Nanobody variants against a tail completion protein

The surface this nanobody covers on the tail completion protein is made of two helical stretches and the loops beside them, with a mix of charged, polar and hydrophobic side chains. All structures and outcomes here are model predictions, and none was measured.

Target: MSKRLDVLKALTAHLEGITPENGYKHNLSRRVFRGRTRFGADKMTNLPMLSILESKAPDFGMPADEENTVRLDEWILLVQGWAKDDPINPTDPVYLLAAEVEARLGMLTVLDENGSPIYPGVYRLGQKIAKLTLAQPVVRPPEEGLSDTSFFFLPIRVGIKTDLRNP

Starting nanobody: EVQLLESGGGEVQPGGSLRLSCAASGFALSVSDMSWYRQAPGKQREWVSHIYVNGITNYAESVKGRFTISRDNAKNTLYLQMSSLRAEDTAVYYCARPWLLRGRHELVWGQGTLVTVKP

Structure prediction before any mutation:
């Protein structure tokens, strides 16, 4: 069992809730993947879609000590998303997709005036993570060798408590 | 029109079990996130459990290992199986559905069903 994979699966489930039945304009049911770094051949890919990636920079977190086998790790993930280009303004659909992804991720962090979670059922992925920070999404046009369509990436910083006896 | 109707509440002895139901209409549970909440007398409503579209579940610490959230997509019904019930589980239980409205997530609530755990 991998705690990090469990967190990634929970994040996937959360983002797949971007559906018309939940009040969104986009439908990402069965369209959130893990580990896909490149957008491939266009006729085999259903857009819009997301992929969750790990950042290439390692995070050492807070070190465990002799009295505590639990380590607080900071983990940088990238939520990447692709949408079908608009014929006139190619990146417009990606901006719309990114806005709903950002709103959906915001459910994991928002607190009321008293410091209580507004959405406690999903807050910090049901307490599977210790903290979450969202960066701004970055929208890119199609890039040769990387993507045939416009895309965005949204960095998120995730805090995880790792028990070194059961990682 | 979206509607949620809870049922299955009642009186139970400590250590007993109950299964709550939430019948949904106006939308499909199979593609929706759903939660259970409860409100004890004189207390604020508190979250109990959540199920994502893909079936992954979350539980409040106070109910982990005792309660199980599930759904039956064919009946469009959400369930909460409660076991090892304690006096502090006495509350009105609500099912709830989040949804996005004008960039803000809102909760749609059912009417609630009363669970009483006898002393």
């Amino acid at each position: 069992m991998s705690k990090r994979l469990d967190v990634l699966k929970a994040l996937t489930a959360h983002l797949e809730g971007i559906t018309p039945e939940n009040g969104y304009k986009h439908n990402l049911s069965r369209r959130v993947f893990r580990g896909r770094t490149r957008f491939g051949a266009d006729k085999m890919t259903n857009l819009p879609m997301l992929s969750i990636l790990e950042s290439k920079a390692p995070d050492f977190g807070m070190p465990a000590d002799e009295e505590n086998t639990v380590r607080l790790d900071e983990w940088i993930l990238l939520v990447q998303g692709w949408a079908k280009d608009d014929p006139i303004n190619p990146t417009d659909p990606v901006y719309l997709l990114a806005a709903e992804v950002e709103a959906r991720l915001g459910m994991l962090t928002v607190l009321d005036e008293n410091g209580s979670p507004i959405y406690p059922g999903v807050y910090r992925l049901g307490q599977k993570i210790a903290k979450l920070t969202l960066a701004q999404p970055v929208v890119r046009p199609p890039e040769e060798g990387l993507s045939d369509t416009s895309f965005f990436f949204l960095p998120i910083r995730v805090g995880i408590k790792t028990d070194l006896r059961n990682p | 029109e979206v509607q949620l109707l809870e049922s299955g509440g009642g009186e139970v002895q400590p250590g007993g079990s109950l299964r709550l139901s939430c019948a949904a209409s106006g939308f499909a549970l199979s593609v929706s996130d759903m939660s259970w909440y409860r409100q004890a007398p004189g207390k604020q409503r508190e979250w109990v459990s959540h199920i994502y579209v893909n079936g992954i579940t979350n539980y409040a610490e106070s109910v982990k290992g005792r309660f199980t959230i599930s759904r039956d997509n064919a009946k469009n019904t959400l369930y909460l199986q409660m076991s090892s019930l304690r006096a502090e589980d006495t509350a009105v239980y609500y099912c709830a559905r989040p949804w996005l409205l004008r960039g803000r997530h809102e909760l749609v609530w059912g009417q609630g069903t009363l669970v009483t755990v006898k002393p």

Numbering is sequential along each chain, with no antibody scheme. Each variant is built on the running best and compared with it.

With p.Trp99Ile + p.Arg104Ser, predicted binding is much stronger than for the starting design. In CDR3, Trp99 lay against target Asn22 and Gly23, while the smaller Ile touches only Asn22. Binder Arg104 just grazed target Tyr119, and Ser makes no lasting contact. Meanwhile CDR1 Asp33, already salt-bridged to target Arg104, gains hydrogen bonds to target Asn22, so less bulk may let the loops settle better. Both mutations carry forward.

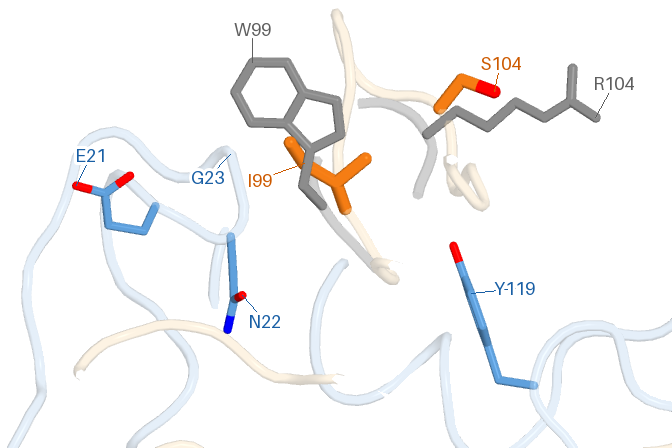
p.Trp99Ile + p.Arg104Ser near target Asn22, Gly23 and Tyr119, with old side chains gray, new ones orange and target residues blue. These views use one predicted model apiece and draw its polar contacts as dashes; the text counts only contacts that most of the models share.

The calculation disfavors p.Phe27Lys + p.Ile99Leu. CDR1 position 27 only brushes target Glu21 either way, so the lysine finds no salt bridge. Leu99 meets target Asn22 as Ile did, but binder His105 loses a hydrogen bond to the backbone of target Ala103. The mutated residues' own contacts don't explain the result.

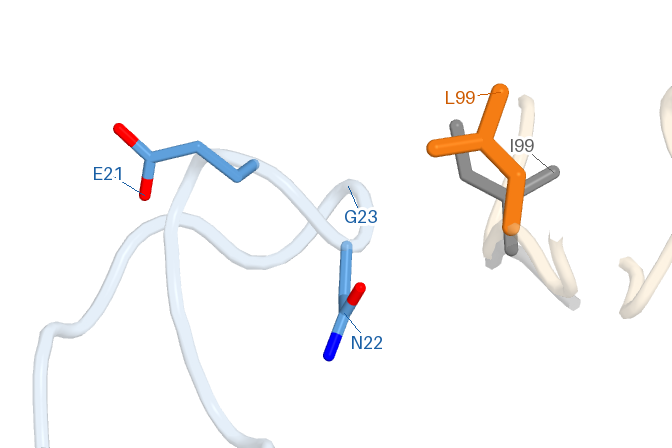
p.Ile99Leu beside target Glu21, Asn22 and Gly23.

For p.Tyr52Phe + p.Val53Phe, in CDR2, predicted binding is much weaker. Tyr52 touched target Ala13, His14 and Val122, and Phe keeps only Val122. Phe53 spreads from target Gly17 onto Glu16, while binder Asn54 and Ile56 leave target Ala13. The pair seems to lift CDR2 off that part of the helix.

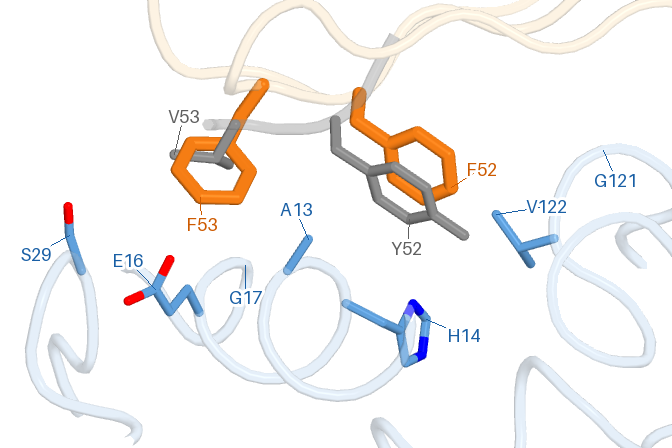
p.Tyr52Phe + p.Val53Phe with target Ala13, His14, Glu16, Gly17 and Val122.

The variant p.Asp33Tyr + p.Ile56Leu + p.Arg97Tyr is strongly disfavored by the calculation. Asp33 held target Asn22 and Arg104, Ile56 rested on target Ala13, and CDR3 Arg97 hydrogen-bonded to the backbone of target Glu21. The variant cannot be placed reliably, so its contacts are unknown, but trading two charged anchors for rings is a plausible cause.

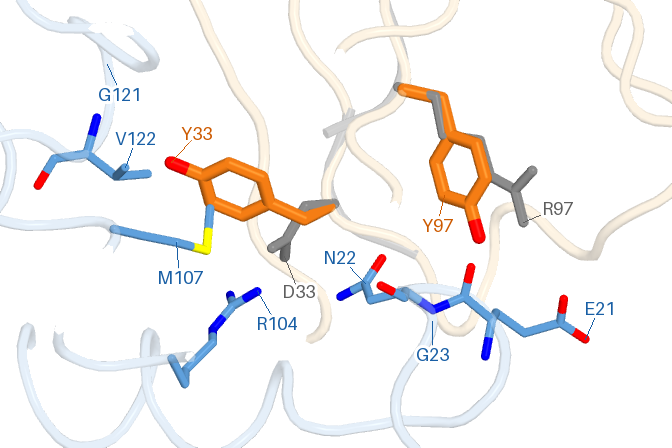
p.Asp33Tyr + p.Arg97Tyr laid onto the earlier pose, near target Glu21, Asn22 and Arg104.

Predicted binding is much weaker with p.Phe27Ile + p.Asp33Arg + p.Arg97Tyr. Again no trustworthy pose emerges. Phe27 had little contact to lose, but the Arg97 side chain is gone, and Arg33 would put a positive charge opposite target Arg104, probably turning attraction into repulsion.

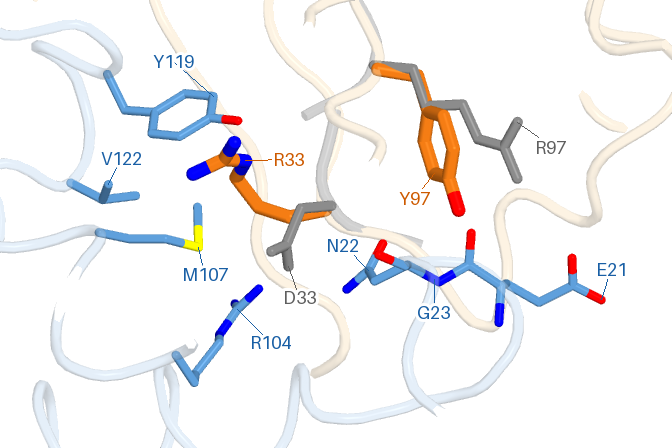
p.Asp33Arg + p.Arg97Tyr superimposed on the earlier pose, with target Glu21, Asn22 and Arg104.

With p.Asn58Glu + p.Pro98Phe, predicted binding is weaker. CDR2 position 58 swaps a hydrogen bond to the backbone of target Gly121 for a salt bridge with target Lys128. CDR3 Phe98 adds target Met107 to proline's Tyr119 contact. However, binder His105 and Glu106 lose hydrogen bonds to target Ala103 and Tyr119 respectively, so the new contacts may come at the cost of CDR3's fit.

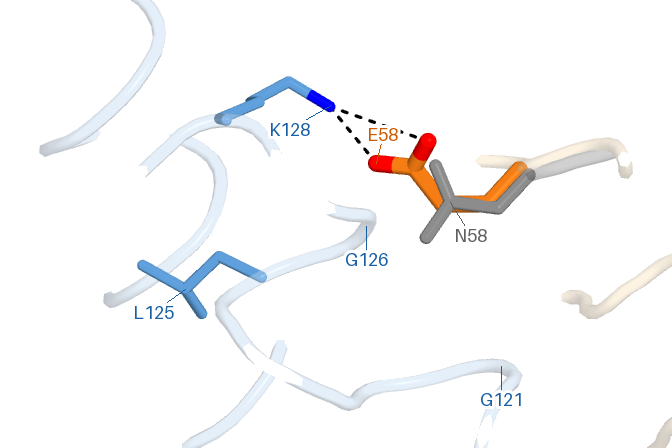
p.Asn58Glu near target Gly121, Gly126 and Lys128.

The combination p.Ser32Thr + p.Leu100Tyr + p.Glu106Asp is disfavored by the calculation. CDR1 Thr32 presses on target Glu21, which Ser only skimmed. CDR3 Tyr100 keeps leucine's backbone bond to target Asn22 and reaches target Met107 and Tyr119, but Asp106 loses the backbone bond Glu made to that tyrosine. The pose shifts, and CDR1 gives up hydrogen bonds to target Thr19 and Asn22, which may outweigh the added packing.

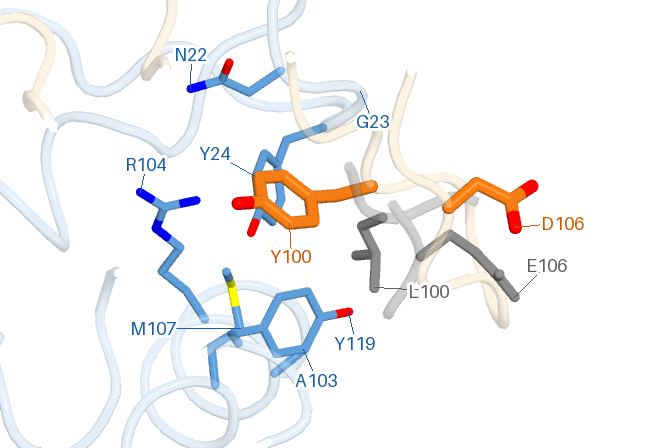
p.Leu100Tyr + p.Glu106Asp with target Asn22, Tyr24, Met107 and Tyr119.

Introducing p.Val53Trp + p.Asn54Asp makes predicted binding weaker. Trp53 leaves valine's spot on target Gly17 for Glu16 and Ser29, hydrogen-bonding to the Glu16 backbone. Asp54 still touches target Ala13 but brings a negative charge close to Glu16, a likely penalty. CDR3 also loses contacts with target Tyr119.

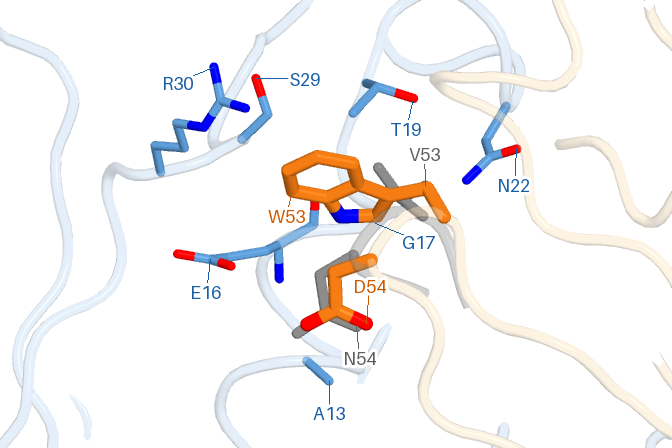
p.Val53Trp + p.Asn54Asp beside target Ala13, Glu16, Gly17 and Ser29.

The calculation disfavors p.Phe27Leu + p.Ser32Leu. Both leucines lean on target Glu21, which the old residues hardly reached, while binder Val31 and Asp33 lose hydrogen bonds to target Thr19 and Asn22 respectively. Hydrophobic packing around a glutamate looks like a poor exchange for those bonds.

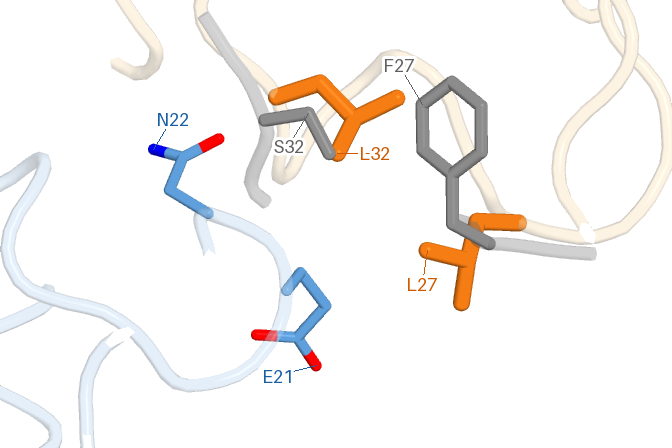
p.Phe27Leu + p.Ser32Leu next to target Glu21 and Asn22.

For p.Asp33Leu + p.Glu106Val, predicted binding is far weaker. The modelled complex is too uncertain to read contacts from. Leucine is close to aspartate in size but cannot form its salt bridge with target Arg104, which suggests that charge matters here. Glu106, whose backbone bonded to target Tyr119, changes too and may contribute.

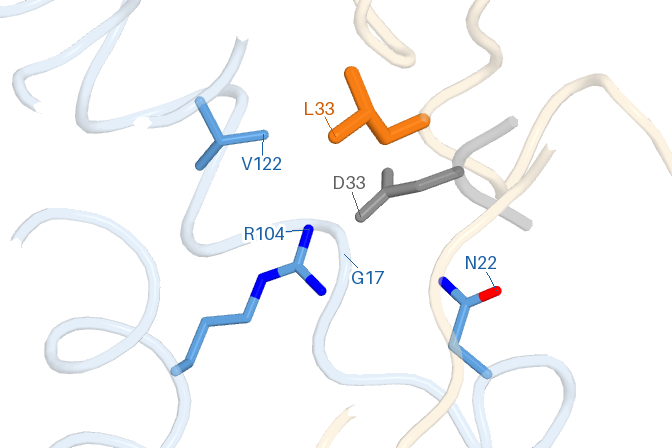
p.Asp33Leu with target Asn22, Arg104 and Val122.

The CDR3 variant p.Leu100Phe + p.Glu106His + p.Leu107Trp has weaker predicted binding. Phe100 keeps leucine's contacts and adds target Glu100 and Ala103, and Trp107 stays on target Tyr119. His106 loses the backbone bond to that tyrosine, and binder Asp33 loses one to target Asn22. Larger rings apparently fail to make up for the missing hydrogen bonds.

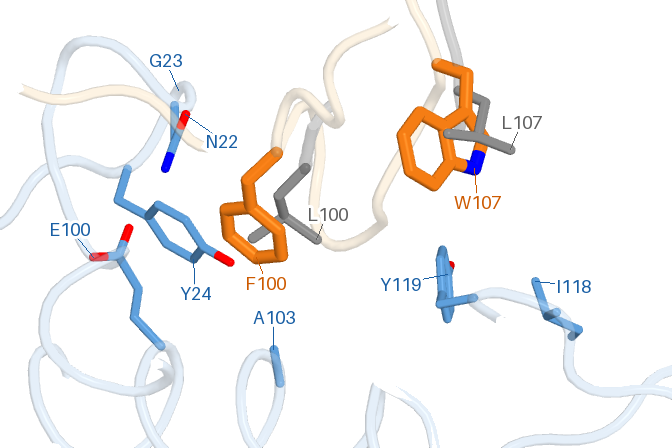
p.Leu100Phe + p.Leu107Trp near target Tyr24, Glu100, Ala103 and Tyr119.

The calculation favors p.Val31Gly + p.Ser32Ala + p.Leu107Phe. Gly31 gives up valine's contact with target Glu21 but keeps the backbone bond to target Thr19, which needs no side chain. Ala32, like Ser, only skims the target, and Phe107 takes over leucine's place on target Tyr119. Binder Tyr52 gains a hydrogen bond to target His14, although binder Glu106 loses its own to Tyr119. A slimmer CDR1 or the ring-to-ring contact could be responsible. All three mutations join the running best.

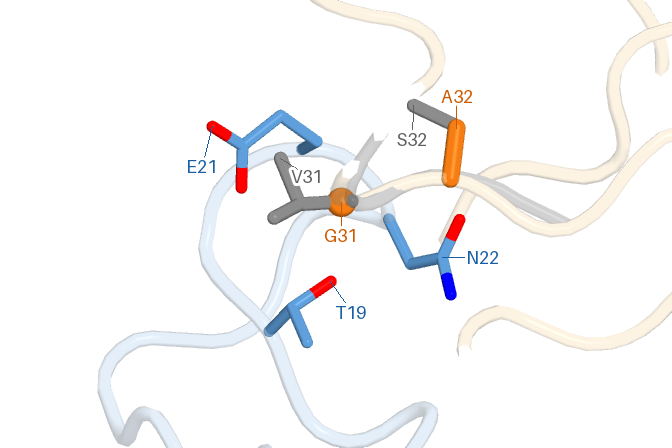
p.Val31Gly + p.Ser32Ala beside target Thr19, Glu21 and Asn22.

With p.Leu100Tyr + p.His105Phe, predicted binding is essentially unchanged. Tyr100 adds target Ala103 to leucine's contacts. Phe105 keeps histidine's partners, target Met107 and Tyr119, and adds target Tyr24, Ala103 and a backbone bond to Tyr119. This patch seems to accept the extra aromatic surface without rewarding it, and the running best stays.

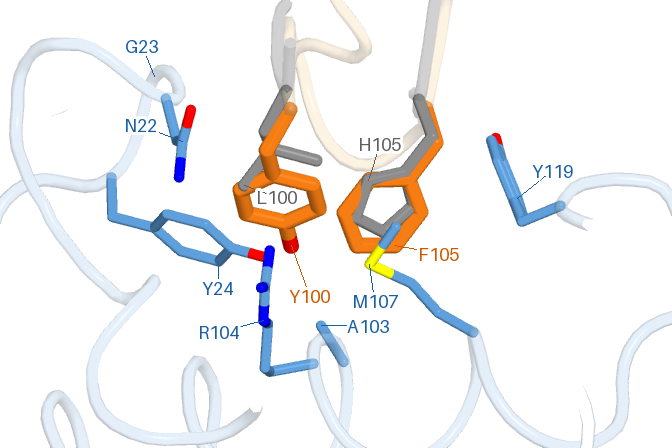
p.Leu100Tyr + p.His105Phe among target Tyr24, Ala103, Met107 and Tyr119.

Predicted binding is stronger with p.Pro98Val + p.Ser104Arg. In the running best, Pro98 only grazed target Asn22, whereas Val sits against target Met107 and Tyr119. Binder position 104 returns to its starting arginine and, like Ser, holds no stable contact. Phe98 reached the same pair in a disfavored variant, so a compact hydrophobic residue may fit better, though neither was tested alone. Both mutations are kept.

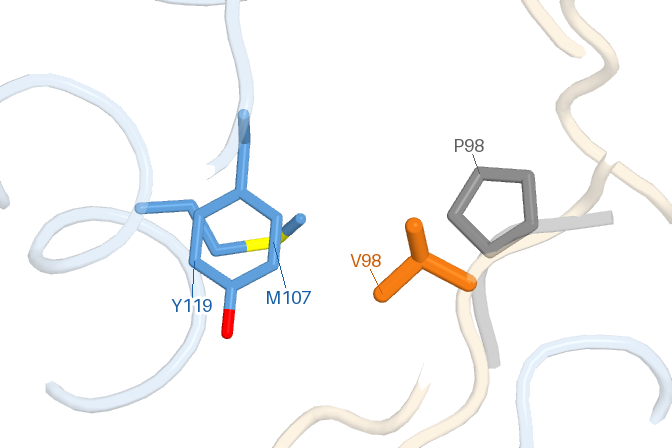
p.Pro98Val with target Met107 and Tyr119.

The calculation strongly disfavors p.Asp33Glu + p.Tyr52Phe + p.Leu100Asp. Glu33 retains the salt bridge to target Arg104 and the backbone bond to target Asn22, but loses aspartate's side-chain bond to Asn22. Phe52 and Asp100 keep their predecessors' partners, and binder Val98 leaves target Met107. Such modest changes hardly explain so large a drop, though holding a carboxylate against target Gly23 and Tyr24 may be costly.

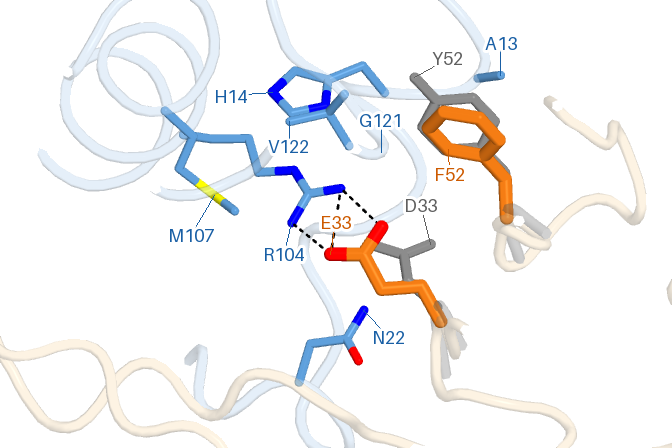
p.Asp33Glu + p.Tyr52Phe near target Ala13, His14, Asn22, Arg104 and Val122.

The variant p.Ile56Ser + p.Leu100Tyr + p.Phe107Trp leaves predicted binding about level. Ser56 nearly lets go of target Ala13, Tyr100 extends to target Glu100 and Ala103, and Trp107 covers target Tyr119 as Phe did. Small gains and losses may cancel, and these mutations are not carried forward.

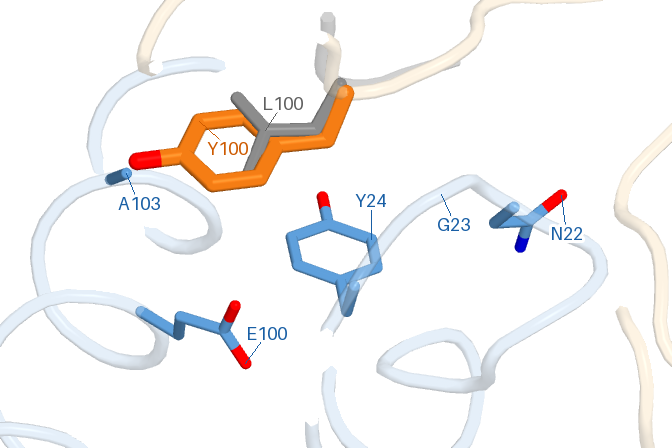
p.Leu100Tyr beside target Tyr24, Glu100 and Ala103.

For p.Gly31Glu + p.Leu100Ile + p.Phe107Arg, predicted binding is much weaker. Glu31 keeps the backbone bond to target Thr19 but lies against target Glu21, and Ile100 reproduces leucine's contacts. Arg107 abandons target Tyr119 for a hydrogen bond to the backbone of target Ile118. Lost hydrophobic cover on the tyrosine and two neighbouring acids are both plausible causes.

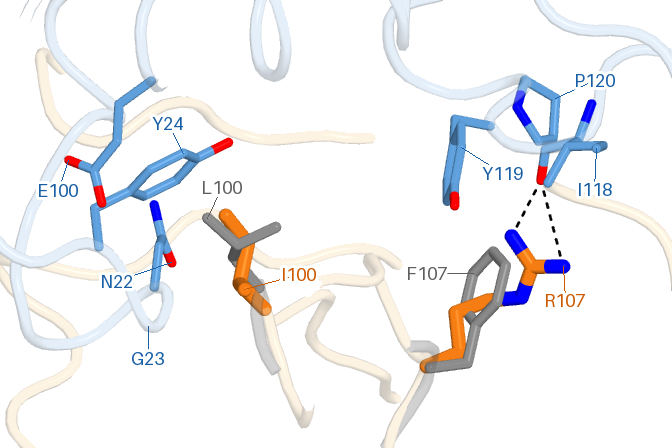
p.Leu100Ile + p.Phe107Arg with target Gly23, Tyr24, Ile118 and Tyr119.

The set p.Asp33Ser + p.Val53Leu + p.Asn54Leu is heavily disfavored by the calculation. None of the new residues holds a lasting contact, where Asp33 engaged target Asn22 and Arg104, Val53 target Gly17, and Asn54 target Ala13. CDR3 loses contacts as well, suggesting that the disruption spreads across the interface.

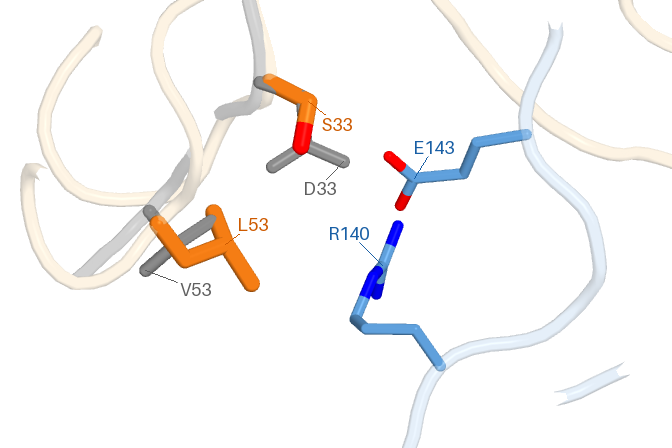
p.Asp33Ser + p.Val53Leu with the old binder laid onto the new pose, near target Arg140 and Glu143.

The overall best differs from the start by p.Val31Gly + p.Ser32Ala + p.Pro98Val + p.Trp99Ile + p.Leu107Phe. Its predicted binding is much stronger than the start's, and its interface is modelled with confidence.

Best design: EVQLLESGGGEVQPGGSLRLSCAASGFALSGADMSWYRQAPGKQREWVSHIYVNGITNYAESVKGRFTISRDNAKNTLYLQMSSLRAEDTAVYYCARVILLRGRHEFVWGQGTLVTVKP

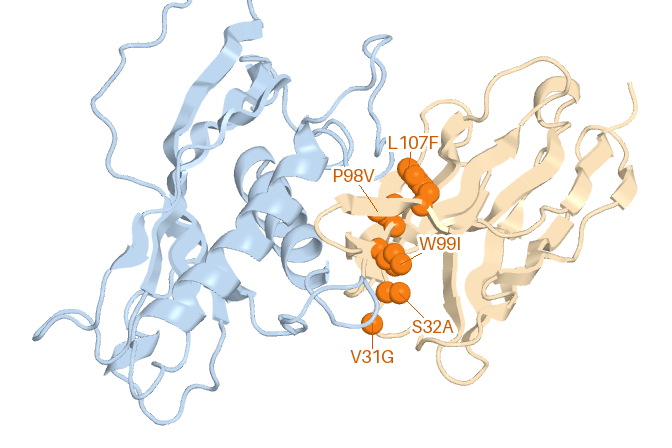
The whole final complex, with the target pale blue, the binder pale orange and side chains that differ from the start as orange spheres.

The predictions favor a polar anchor flanked by hydrophobic packing, although mutations always came in groups, so each position's role is an inference. The anchor is binder Asp33 against target Asn22 and Arg104, and every variant replacing it, even with Glu, is strongly disfavored. Hydrogen bonds from binder Gly31, Arg97 and Leu100 to target Thr19, Glu21 and Asn22 support it. On one flank, binder Val98, His105 and Phe107 gather around target Tyr119. On the other, binder Tyr52, Val53 and Asn54 cover the target helix from Ala13 to Gly17, while framework Tyr37 and Trp47 rest on target Pro120.

In the binder, the calculation prefers small residues at 31 and 32, compact branched ones at 53, 98 and 99, and a hydrophobic one such as Phe at 107. Tyr at 100 and Phe at 105 can be tolerated but bring no predicted gain. The changes to avoid are bulk at 32 or 53, acids at 31, 54 or 100, arginine at 107, and extra packing that costs CDR1 its hydrogen bonds.